Q: The target is the PTSIIA domain-containing MerR-family regulator from Geotalea, or possibly one domain of it: MLLTVSQAAKLLHVPEKTVLRWIKKDQISACTVNEEYRLNRVDLLELATEQRLNLSPEIFAEPEEPDIHLPHLSQVLKAGGTHHDIQGKTKDEVLKNIISLLKFPPQADRDYILQVLMAREALGTTAIGDGIAIPHVRNPILLHVNAAMITLCFLTNPIDFKAIDNKPVDTIFLLISPTVKVHLHLLSKLAYILRDQRFKAVLQRQGPQSEIIAAVKLIEGELAGGNAR

The starting minibinder is: MSRKFIQAIVKIQDELLDEVEREVAAGRDLAEFEERIREELRSRFRAVSEDEDPEEIDRLVEDFIRSVRRLAREIREDR

The two are predicted to dock like this:
């Protein structure tokens, strides 16, 4: 959840003055708790990804508290599937077509989920550059789902997502999460893995699900095992 | 329900969830303000409604209250 200015500055490797400048220029939303700024971690990760800032390894690390219920990124990508040749001429058509492929529990409302995703897109792009978007909601608790999934979609026709780099999007990772903790975990891990050249190569060739999952398992294993040794 | 209505209520829901997170993080028990949140939500949903069924508005209000309760529980379990 909420971060202090000091915590945000540490995670992004920037001075606290830089974080305060972002707040004062409305580049990131902040609230006040006991006369101190608090920043939403999802909004912070979105800003960092958009500006291509170097991220602290702590953003991608598991919490120090043991929480064996946090899913592996490879399992979540397997659950959402990898889909080729997704049709649509607009962002709205593509998102509708992707949502139509998914299986939701009976208590979840497919049309409501689609509209919440579109409401988030109306606030600002979820495109992160290089033809990739990560559509998600701001508050996953609204979706009333019981399991996480990331649905990887390769589009037949690249579409305009209003990306900062002005590149059309041809690759979508639709993120559905049951809780804020799981959402932050998955978004952080996905953002990290998307910078890995081995994973980028599989995406550029629009590889099959088996290659996608194999690449994610390898990189995720290296992160968890401290393979940076 | 119309697309415009859902987009308007999602903004309201996001604002109220941010408030709930602040209040629970500051140590308030959800029971102290849940009813105010429910009444504010009902009033604001009705204010942005054009032709929405009142029963659907009430269902959305109660769905949101379930989301508030889940968020408050999640915040406490992380403490």

Where do they meet?

A: Binder helix 1 lies along the target's Tyr112–Ala119 helical stretch and the loop carrying Arg138, Ile141 and Leu142. Binder helix 3 meets that loop too, and reaches target residues Thr179–Lys181. However plausible, all structures and binding effects here are predicted, not measured.

Q: What does E21L/P54G do?

A: Binder Glu21 rests against target Leu2 and hydrogen-bonds to its backbone; Pro54 has no lasting target contact. Computed binding goes down sharply. The variant cannot be placed reliably, though leucine's inability to form that bond may contribute.

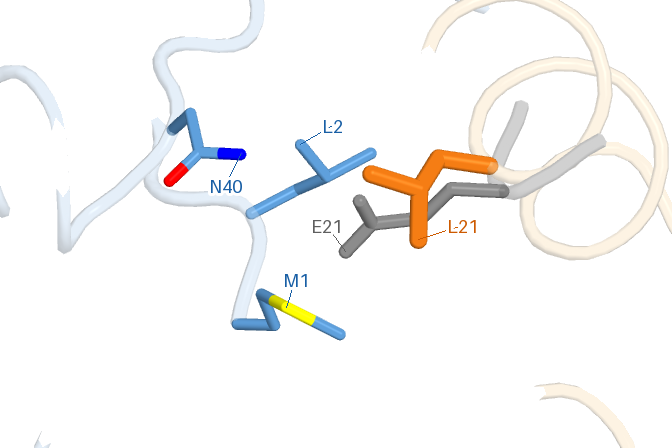
E21L beside target Met1, Leu2 and Asn40, with the old side chain gray, the new one orange and target residues blue. Throughout, dashed lines are the polar contacts of just the one model drawn; the discussion ignores those that don't recur across predictions.

Q: And R59P/E74K?

A: Binder Arg59 grazes target Asp109, while Glu74 hydrogen-bonds to the backbone of target Val180 and Lys181. The pair is predicted to destabilize the complex greatly. No dependable arrangement emerges. Proline may disrupt helix 3, and lysine's side chain cannot accept hydrogen bonds.

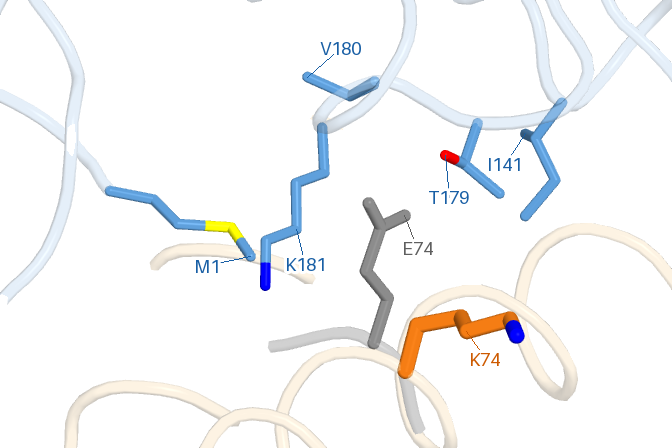
E74K near target Thr179, Val180 and Lys181.

Q: What about Q7N/Q13R?

A: Binder Gln7 touches target Ala119; Gln13 hydrogen-bonds to target Tyr112 and touches Leu142. Computed binding goes far down, leaving the geometry uncertain. Arginine may fit poorly between those largely nonpolar neighbors.

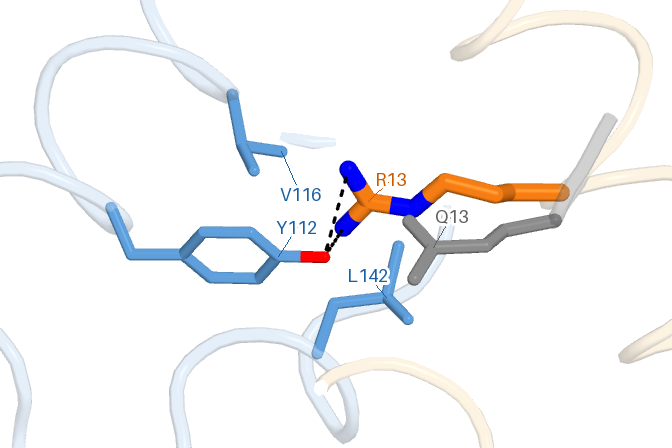
Q13R with target Tyr112, Val116 and Leu142.

Q: How does S67E/E74Y fare?

A: Binder Ser67 hydrogen-bonds to target His144 and the Ile141 backbone, and Glu74 holds the target's Val180–Lys181 backbone. Computed binding goes down. The binder shifts, with Glu67 now bonding to target Val180 and Tyr74 lying against target Pro63, Lys181 and Leu184. These contacts apparently do not repay the lost polar ones.

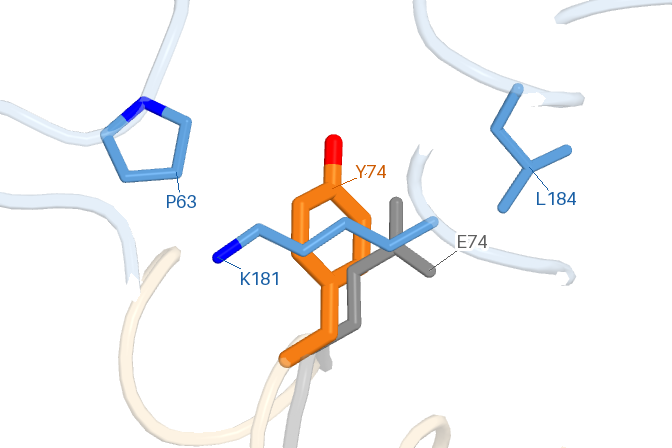
E74Y near target Pro63, Lys181 and Leu184, with the old binder superimposed on the new pose.

Q: What happens with Q7E/D63R?

A: Binder Gln7 touches target Ala119, and the backbone of Asp63 bonds to target His144. Computed binding goes up sharply, so this variant replaces the start as the incumbent, the design carried forward. Glu7 additionally reaches target Ala122, while Arg63 lies against target Tyr112 and His144 and bonds to the Leu142 backbone. Arginine's reach and hydrogen-bond donors plausibly suit this loop, though either replacement could be responsible.

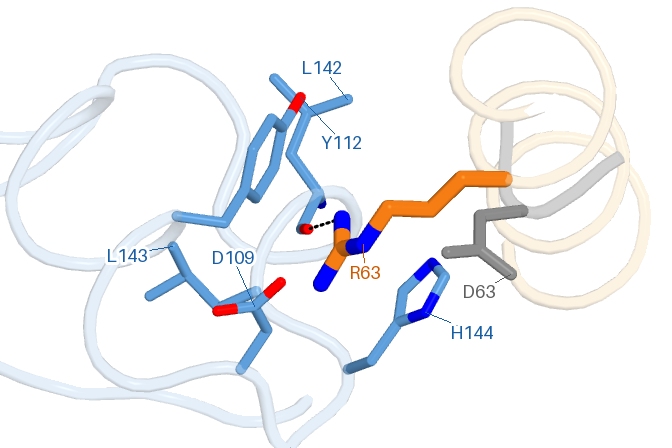
D63R among target Tyr112, Leu142 and His144.

Q: And D14Q/D78I on that background?

A: Binder Asp14 touches target Arg138 and bonds to Asn139; Asp78 forms a salt bridge with target Lys181. The variant is predicted to destabilize the complex severely. The binder moves, Gln14 only brushes the target around Val116, and Ile78 finds no steady partner. Removing two acids near positive target residues probably costs attraction.

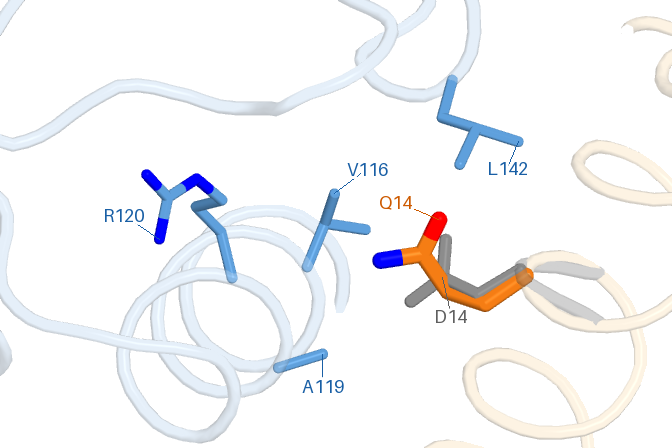
D14Q near target Val116, Ala119, Arg120 and Leu142, with the old binder overlaid on the new pose.

Q: What does E7Q/D14E give?

A: Binder Glu7 touches target Ala119 and Ala122, while Asp14 meets target Arg138 and Asn139. Computed binding goes down steeply. Glu14 gains a salt bridge to Arg138, but Gln7 loosens and binder Leu17 loses target Ile141. The longer acid may disturb the fit against the loop.

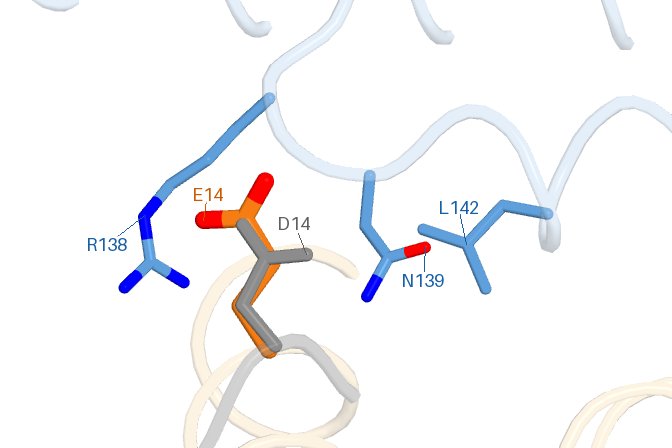
D14E beside target Arg138, Asn139 and Leu142.

Q: And D14E/L17Y?

A: Binder Asp14 bonds to target Asn139, and Leu17 nestles against target Asn139, Ile141 and Leu142. Strong destabilization of the complex is predicted. Glu14 makes only glancing contacts, and Tyr17 keeps just Asn139, suggesting that the ring fits this hydrophobic patch poorly.

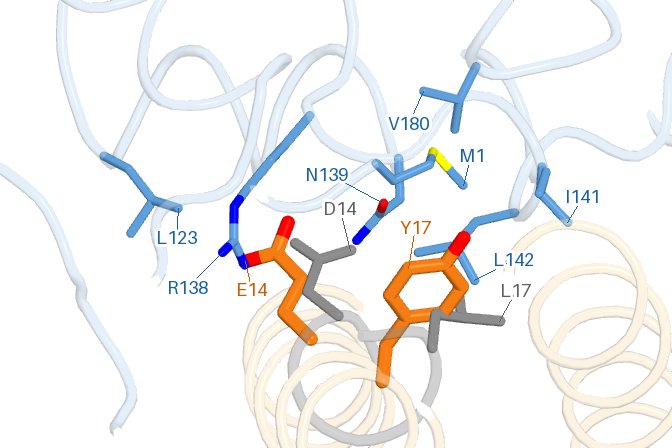
D14E/L17Y with target Arg138, Asn139, Ile141 and Leu142.

Q: What about R63K/R70Y?

A: Binder Arg63 and Arg70 both touch target His144 and bond to the target backbone, at Leu142 and Val145 respectively. Computed binding goes down a long way. Both backbone bonds vanish, although Lys63 gains a salt bridge to target Asp109 and Tyr70 still touches His144. Gripping the backbone may matter more than charge alone.

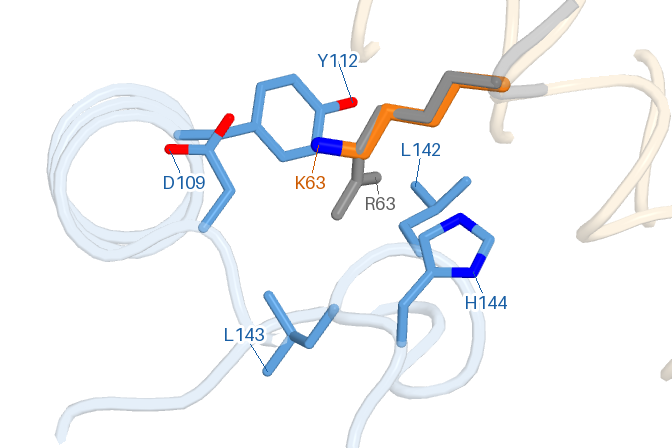
R63K near target Asp109, Tyr112 and His144.

Q: How does V10W/L71E turn out?

A: Binder Val10 sits on target Val116 and Ala119; Leu71 skims target Ile141 and Val180. Together the replacements are predicted to destabilize the complex heavily. There is no trustworthy structure to inspect, but tryptophan may be too bulky, and glutamate would bring charge to a nonpolar surface.

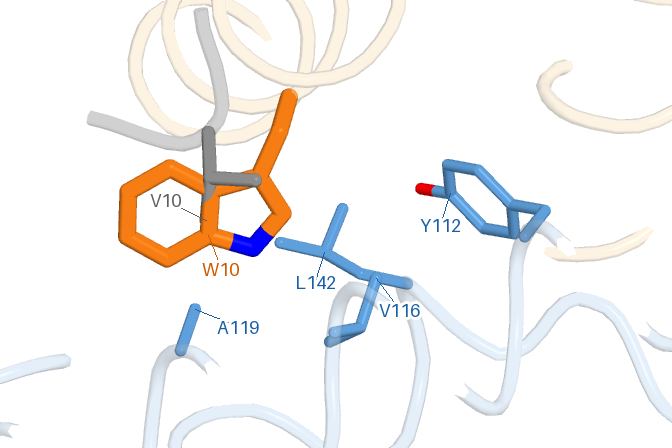
V10W beside target Tyr112, Val116 and Ala119.

Q: And I6M/R22E?

A: Binder Ile6 touches target Gln115, and Arg22 touches target Leu2. This variant is predicted to stabilize the complex and becomes the incumbent. Met6 keeps the Gln115 contact, Glu22 forms a salt bridge with target Arg38, and binder Glu21 gains one with target Arg41. Better charge matching is a likely reason, though Met6 may contribute.

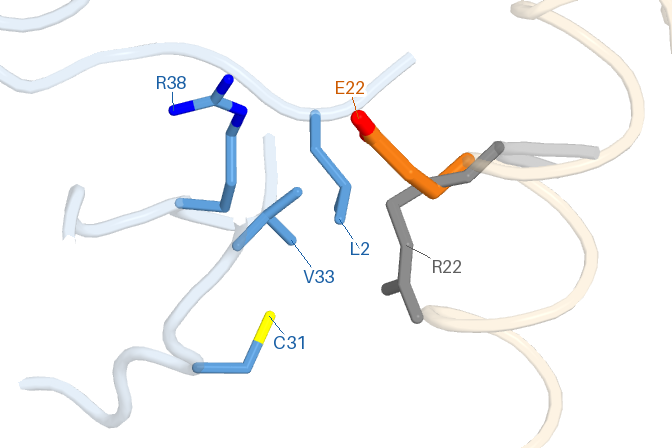
R22E with target Leu2, Val33 and Arg38.

Q: What does E22R/R63N do?

A: Binder Glu22 pairs with target Arg38, while Arg63 now bonds to target His144 and the backbone of Leu142 and Leu143. Computed binding goes down. Arg22 rests on target Val33, and Asn63 bonds only to His144. Losing those backbone bonds and the bridges to target Arg38 and Arg41 could explain it.

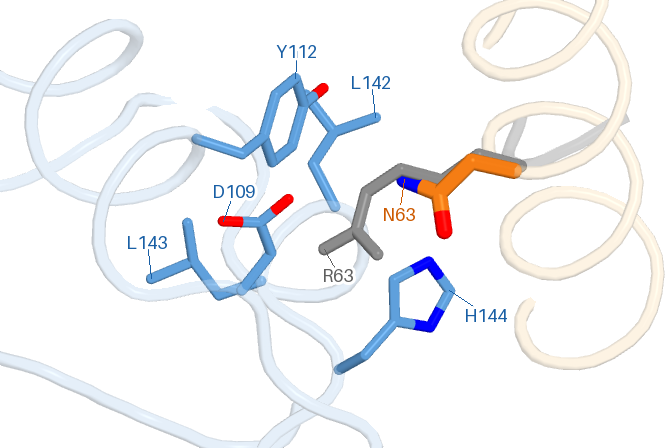
R63N near target Leu142, Leu143 and His144.

Q: What about M6N/V10M?

A: Binder Met6 touches target Gln115, and Val10 covers target Val116 and Ala119. Computed binding is essentially unchanged, so the incumbent stays. Asn6 makes little contact, while Met10 keeps valine's partners and adds target Leu123. Gains and losses may cancel.

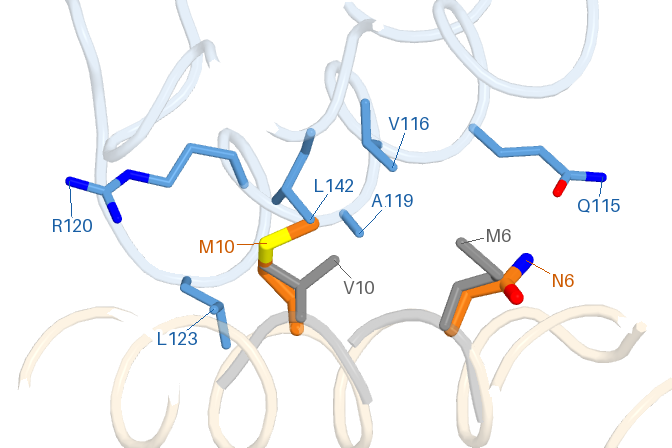
M6N/V10M along target Gln115, Val116, Ala119 and Leu123.

Q: And R3E/K11R?

A: Binder Arg3 forms a salt bridge with target Asp92, and Lys11 touches target Leu123. Computed binding holds about level, and the incumbent is kept. Arg11 retains the contact, while Glu3 puts a like charge near Asp92, suggesting that this bridge contributes little.

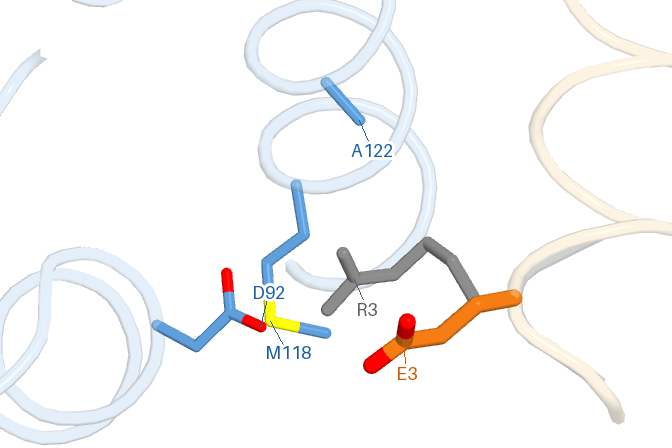
R3E near target Asp92, Met118 and Ala122.

Q: How does L17I/R63V fare?

A: Binder Leu17 lies against target Asn139, Ile141 and Leu142, and Arg63 bonds along target Leu142–His144. Computed binding goes down drastically. No placement is convincing, but valine cannot make arginine's side-chain hydrogen bonds, and both new residues are β-branched, which helices tend to disfavor.

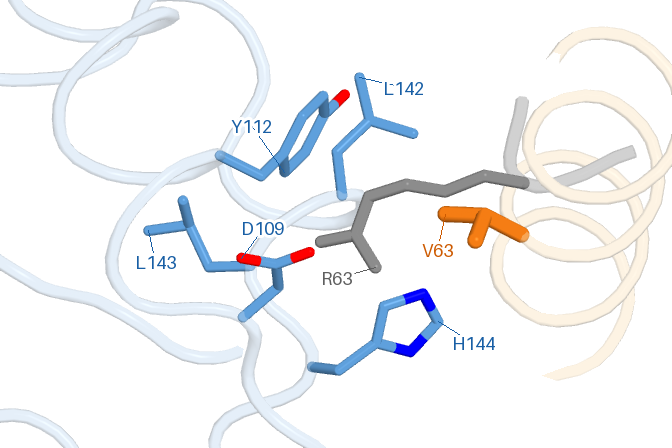
R63V beside target Tyr112, Leu142 and His144.

Q: Which design is best overall?

A: The incumbent carrying I6M/Q7E/R22E/D63R, whose computed binding is far above the start's: MSRKFMEAIVKIQDELLDEVEEEVAAGRDLAEFEERIREELRSRFRAVSEDEDPEEIDRLVERFIRSVRRLAREIREDR

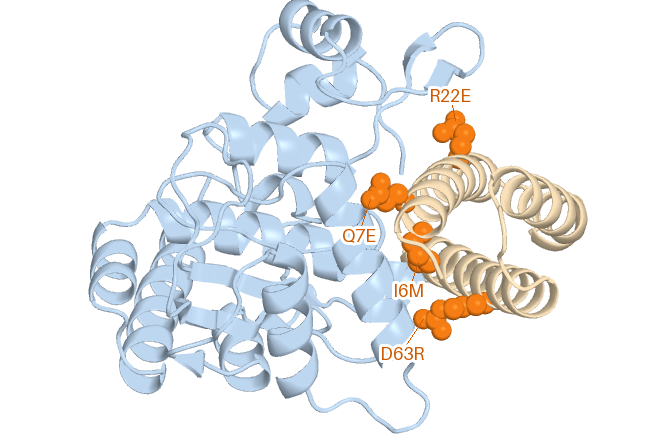
The final complex, with the target pale blue, the binder pale orange and side chains that differ from the start as orange spheres.

Q: What does this target want from a binder?

A: The predictions favor a close fit around the target's Arg138–His144 loop: leucine at binder position 17 against its hydrophobic residues, arginines at 63 and 70 along it, and short polar side chains at 14 and 67. Binder Gln13 bonds to target Tyr112, and Glu7 and Val10 cover the adjoining helix, with methionine apparently tolerated at 10.

They also favor acids at binder positions 18, 21, 22 and 78, facing target Arg138, Arg41, Arg38 and Lys181, and glutamate at 74 to accept backbone hydrogen bonds. Binder positions 3, 6 and 11 look more permissive.

Variants with large aromatics at 10 or 17, a longer side chain at 14, proline at 59, or no Arg63 or Glu74 are disfavored. Since the replacements all come in pairs, each single-position preference remains an inference.